Engineer: The starting design is a nanobody against a DUF3224 domain-containing protein from Gammaproteobacteria.

The target sequence is MKASGTFDINLDPQNDAFAPVGRIIIDKTYLGDLSGSGIGQMISKRTPDGHAAYAAIEEFNGELNGKSGGFTLLHQGLMSADSQQLHIQIIEGSGHGDLVGISGTLDIIQSEQSHSYQLHFELSED

The nanobody sequence is QVQLQQSGGGLVQAGGSLRLSCAASGRTFRTDDMGWFRQAPGKEREFVGGIFRLIRVTTYADSVRGRFTISRDDAKATVYLQMNSLKPEDTAVYYCATGKDSSGFGTVEGYDIWGQGTQVTVSS

How does it sit?

Analyst: Numbering each chain sequentially, CDR2 makes most of the contacts. The binder's L54 rests against the target's A52, A53, Y54 and M79, its R56 reaches Q84, L86 and I108, and its V57 lies against F7, I9 and H115. In CDR1, D33 forms a salt bridge with target R46, while F105 in CDR3 meets target L11. All structures and binding effects here are computed estimates, with no experiment behind them.

Engineer: Would you keep the binder's F52->L variant or drop it?

Analyst: Either way; predicted binding hardly shifts. Leucine touches target L11 as phenylalanine does, so the ring seems dispensable. The starting design remains the current lead.

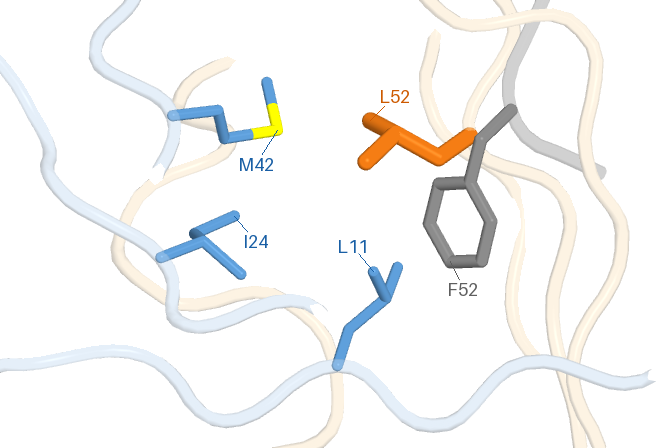
Close-up of F52->L near target L11, I24 and M42, with the old side chain gray, the new one orange and target residues blue. Throughout, dashed lines are the polar contacts of just the one model drawn; only those that persist from model to model count as bonds in the text.

Engineer: Does D33->G disrupt association with the target?

Analyst: No, modeled association is about the same, and the lead stays. Glycine gives up the salt bridge to target R46, perhaps cheaply because water competes for such charges.

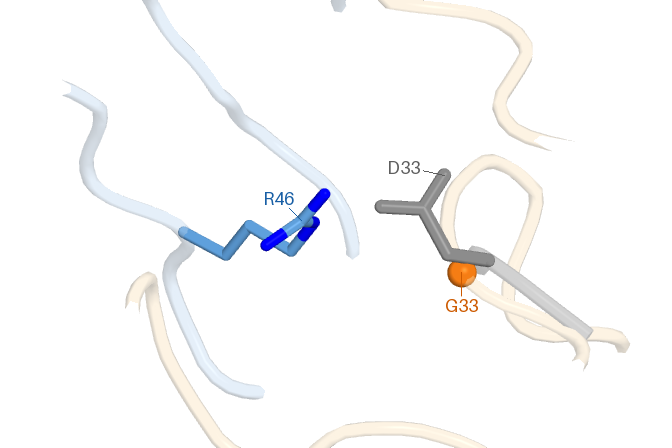
Close-up of D33->G with target R46.

Engineer: Is binding gained or reduced with L54->M/D101->H?

Analyst: Neither, by prediction, so both are left behind. Methionine keeps leucine's nonpolar contacts but loses the backbone hydrogen bond to target Q84. Histidine bonds to the backbone of target R46, which aspartate only grazes, and touches P48. These changes may offset each other.

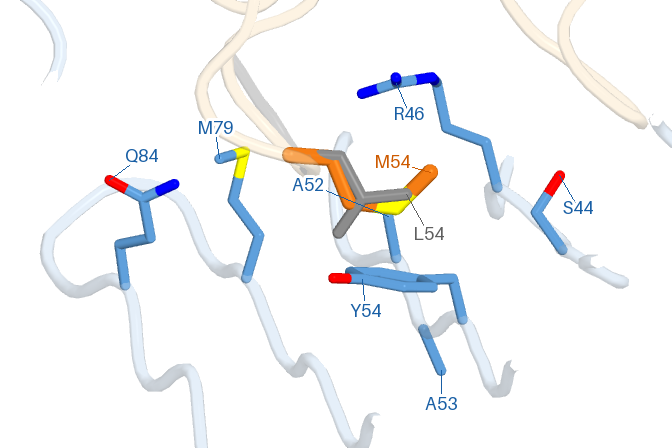
Close-up of L54->M with target residues including A52, Y54, M79 and Q84.

Engineer: Keep or drop R56->M/G106->V?

Analyst: Keep it; predicted binding improves, making this the current lead. Methionine lies against target L86 and I108 but loses arginine's hydrogen bonds. Valine reaches target L11 and P13, where glycine has no lasting contact. Covering that nonpolar patch plausibly helps, though this pair alone can't assign credit.

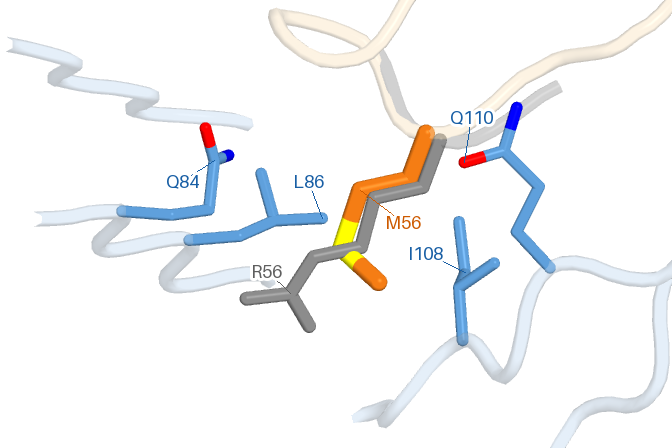
Close-up of R56->M with target Q84, L86, I108 and Q110.

Engineer: Does R30->S disrupt association?

Analyst: No, computed association is essentially unaffected, and the lead stays. This CDR1 arginine only skims target R46, T47 and P48, so serine's lack of contact probably costs little.

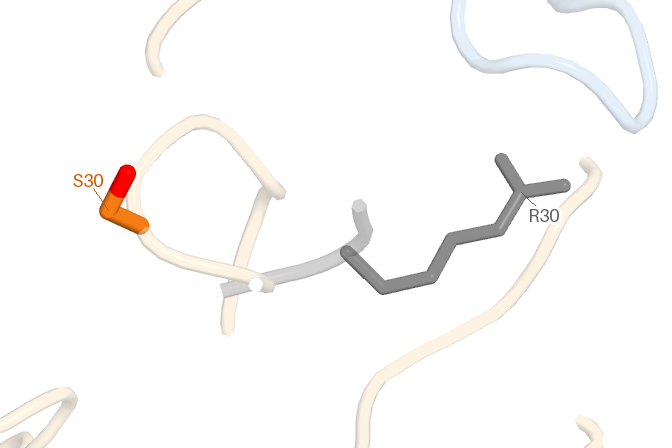
Close-up of R30->S, with the old binder laid onto the new pose and no target residue near enough to draw.

Engineer: Is binding gained or reduced with M56->R?

Analyst: Gained, in the prediction, and this becomes the current lead. Arginine keeps the contacts with target L86 and I108 and restores hydrogen bonds to Q84 and the I108 backbone. Its long stem and polar tip seem suited to this mixed surface. The binder's framework R72 also gains a backbone bond with target E112. Only G106->V now separates the lead from the start, so valine earns credit for that overall gain.

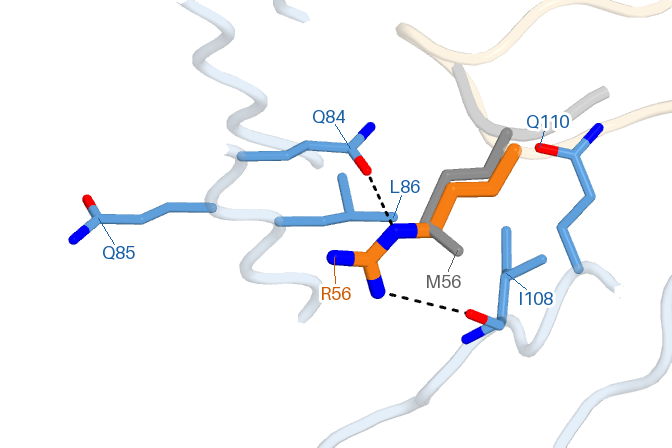
Close-up of M56->R with target residues including Q84, L86 and I108.

Engineer: Would you keep L54->Y/D101->L?

Analyst: Drop it; predicted binding suffers. Tyrosine bonds to target S44 but loses leucine's contacts with target A53, Y54 and Q84, and the binder's R56 also lets go of Q84. Leucine at 101 gives up aspartate's contact with target P48. Either substitution could be responsible.

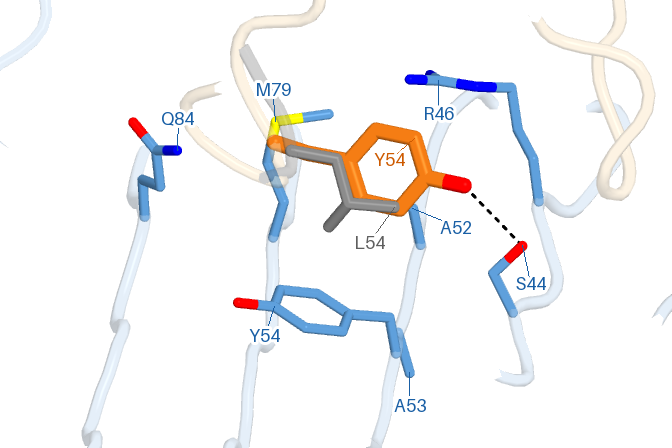
Close-up of L54->Y with target residues including S44, A52 and M79.

Engineer: Does R56->H/T59->W disrupt association?

Analyst: Yes, modeled association is severely disrupted, so the lead stays. Histidine retains the bond to target Q84 but misses the I108 backbone. Tryptophan keeps threonine's bond to the target's I9 backbone while lying against N10 and L11 instead of I9. The binder's V57 loses target F7 and H115, suggesting that CDR2 is displaced, though neither substitution is isolated.

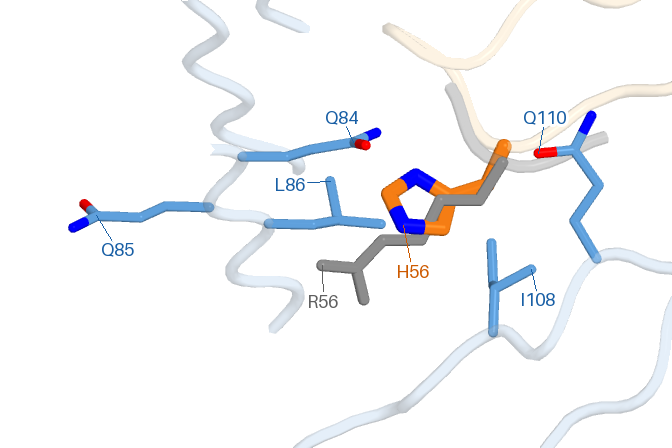
Close-up of R56->H with target residues including Q84, L86 and I108.

Engineer: Is binding gained or reduced with S103->N?

Analyst: Neither; the estimate is about level, and the lead stays. In the lead, this CDR3 serine hydrogen-bonds to the side chain and backbone of target S44. Asparagine touches target G22 instead. The contacts don't explain why losing those bonds costs so little.

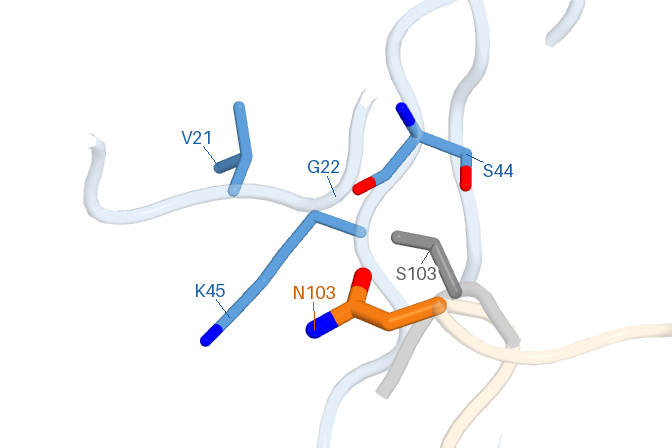
Close-up of S103->N with target V21, G22, S44 and K45.

Engineer: Keep or drop L54->Y by itself?

Analyst: Drop it; predicted binding falls sharply. Tyrosine again reaches target S44 while losing target A53, Y54 and the backbone bond to Q84. The binder's R53 also leaves target M79, and its V57 leaves F7. Tyrosine alone is enough to do harm, probably because its rigid ring can't settle where leucine fits.

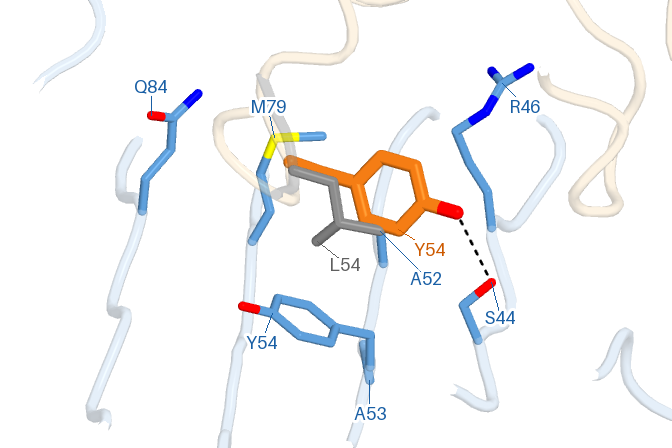
Close-up of L54->Y alone, with target residues including S44, A53, Y54 and Q84.

Engineer: Does F52->V/T58->I disrupt association?

Analyst: No, predicted association is much the same, and neither is carried forward. Valine loses phenylalanine's contact with target L11, but the binder's I55 picks it up. Isoleucine touches target S114 and preserves the backbone bond to H115, which doesn't require threonine's hydroxyl.

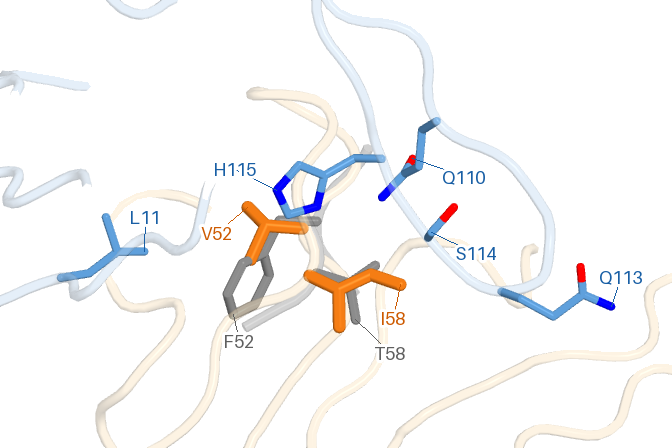
Close-up of F52->V/T58->I with target L11, Q110, Q113, S114 and H115.

Engineer: Is binding gained or reduced with D32->Y?

Analyst: Neither, as computed, so the lead stays. This CDR1 aspartate has no lasting target contact, and tyrosine only brushes target R46 and P48, apparently burying too little surface to matter.

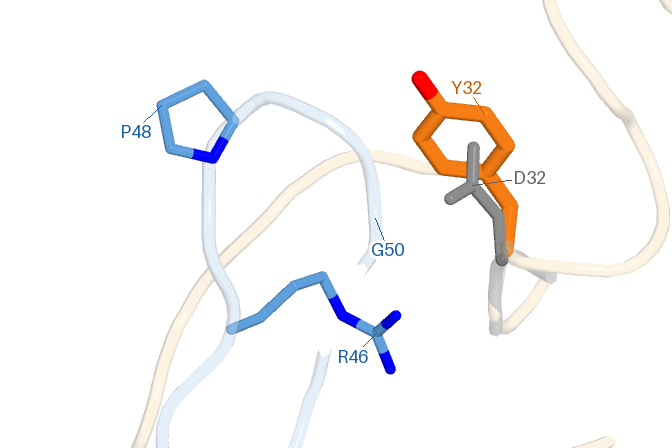
Close-up of D32->Y with target R46, P48 and G50.

Engineer: Would you keep L54->M/S103->E?

Analyst: Either way; expected binding barely moves, and the lead stands. Methionine holds target A52, M79 and Q84 but loses target A53 and Y54. Glutamate trades serine's bonds to target S44 for contact with G22. Methionine's flexibility may let it fit where tyrosine struggles.

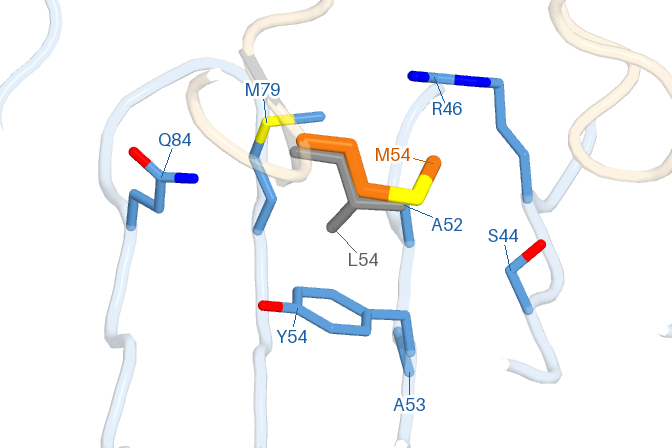
Close-up of L54->M with target residues including A52, M79 and Q84.

Engineer: Does D33->N disrupt association?

Analyst: No, modeled association holds steady, and the lead is unchanged. Neutral asparagine loses the salt bridge to target R46, but the binder's neighboring D32 forms one instead, which may compensate.

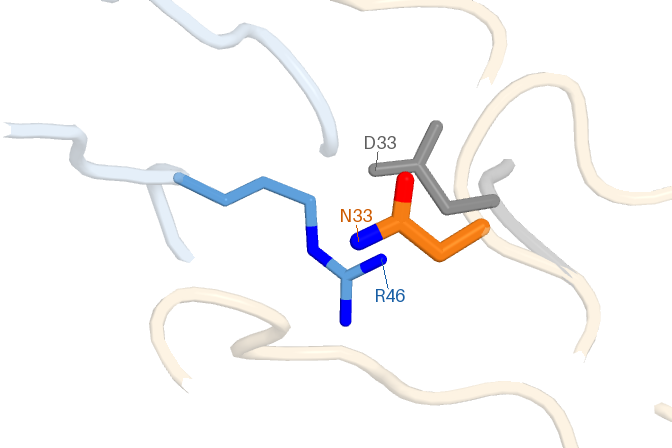
Close-up of D33->N with target R46.

Engineer: Is binding gained or reduced with D32->Y/R56->W?

Analyst: Greatly reduced, by prediction, so the lead stays. Position 32 still makes no lasting contact. Tryptophan lies against target Q84 and L86 but loses I108 and arginine's hydrogen bonds, and the binder's L54 and R72 lose their backbone bonds too. Since D32->Y alone is neutral, tryptophan is the likely cause.

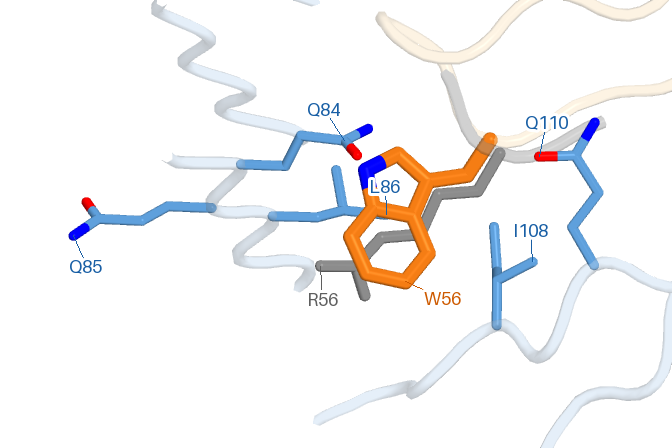
Close-up of R56->W with target residues including Q84, L86 and I108.

Engineer: Keep or drop F52->G/V106->G?

Analyst: Drop it; predicted binding suffers badly. Both positions lose target L11, and 106 also loses P13. The binder's L54 and R56 give up their bonds to target Q84 as well. Losing valine's benefit probably contributes, and two glycines may loosen the loops, but their shares can't be separated.

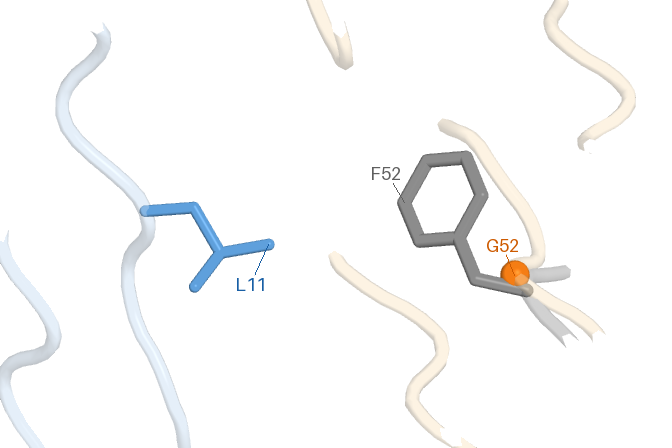
Close-up of F52->G with target L11.

Engineer: Does G99->S/S103->N disrupt association?

Analyst: No, predicted association is promoted, and this becomes the current lead. Position 99 only grazes target R46, before and after. Asparagine at 103 now hydrogen-bonds to both target S44 and R46, whereas serine bonds only to S44. S103->N alone is neutral, so serine at 99 may help position CDR3, though its effect without the asparagine is unknown.

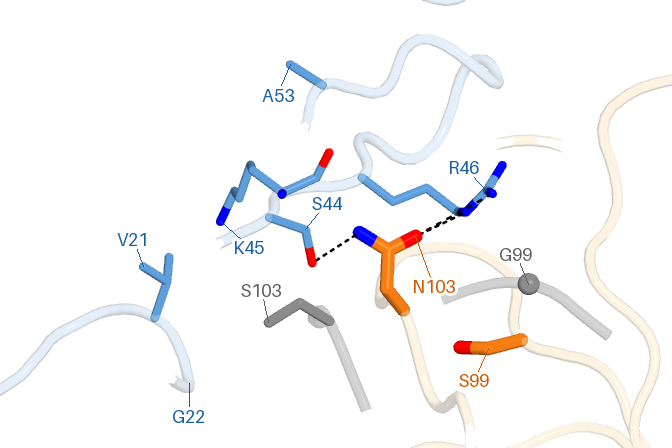
Close-up of G99->S/S103->N with target residues including G22, S44 and R46.

Engineer: Is binding gained or reduced with D33->G/L54->M?

Analyst: Reduced, in the model, so the lead stays. Glycine removes the salt bridge to target R46, methionine loses target M79 and Q84, and the binder's N103 loses its bond to target S44. Both substitutions appear in earlier neutral variants, so the cost may come from combining them or from the altered CDR3.

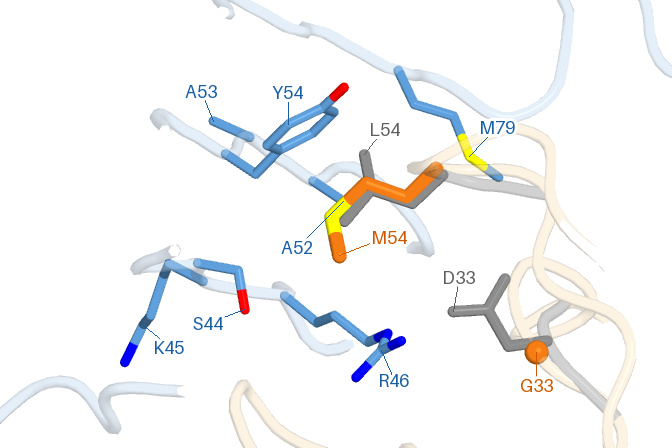
Close-up of D33->G/L54->M with target residues including S44, R46 and M79.

Engineer: Which design comes out best overall?

Analyst: The one carrying G99->S/S103->N/G106->V, all in CDR3, with R56 restored. It is predicted to bind far better than the start, and its interface is modeled with confidence.

Its sequence is QVQLQQSGGGLVQAGGSLRLSCAASGRTFRTDDMGWFRQAPGKEREFVGGIFRLIRVTTYADSVRGRFTISRDDAKATVYLQMNSLKPEDTAVYYCATSKDSNGFVTVEGYDIWGQGTQVTVSS

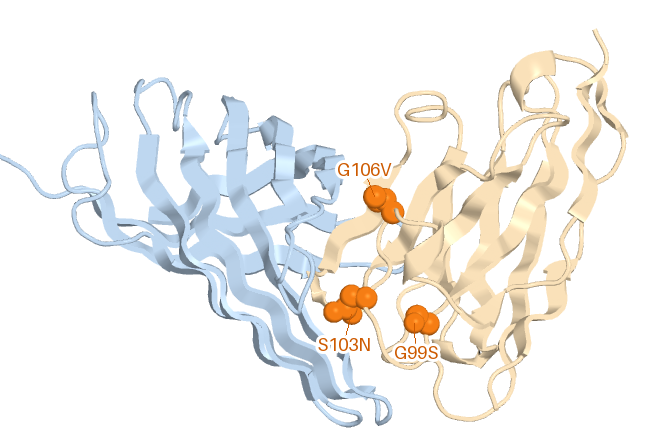
The whole final complex, with the target pale blue, the binder pale orange and side chains that differ from the start as orange spheres.

Engineer: What does this target want from a binder?

Analyst: The predictions favor keeping the core of CDR2. That means leucine at binder position 54 against the target's A52, A53, Y54 and M79, and arginine at 56 spanning Q84, L86 and I108. The binder's V57, T58 and T59 add nonpolar and backbone contacts around target F7, I9 and H115. In CDR3, they favor valine at 106 covering target L11 and P13, and serine at 99 paired with asparagine at 103, whose amide bonds to target S44 and R46.

Binder positions 30 and 32 look permissive, and 52 accepts smaller hydrophobic side chains. The D33 salt bridge is dispensable in single substitutions, but safer kept in the best design. The predictions argue against tyrosine at 54, against the variants with rings at 56, and against stripping both 52 and 106 to glycine.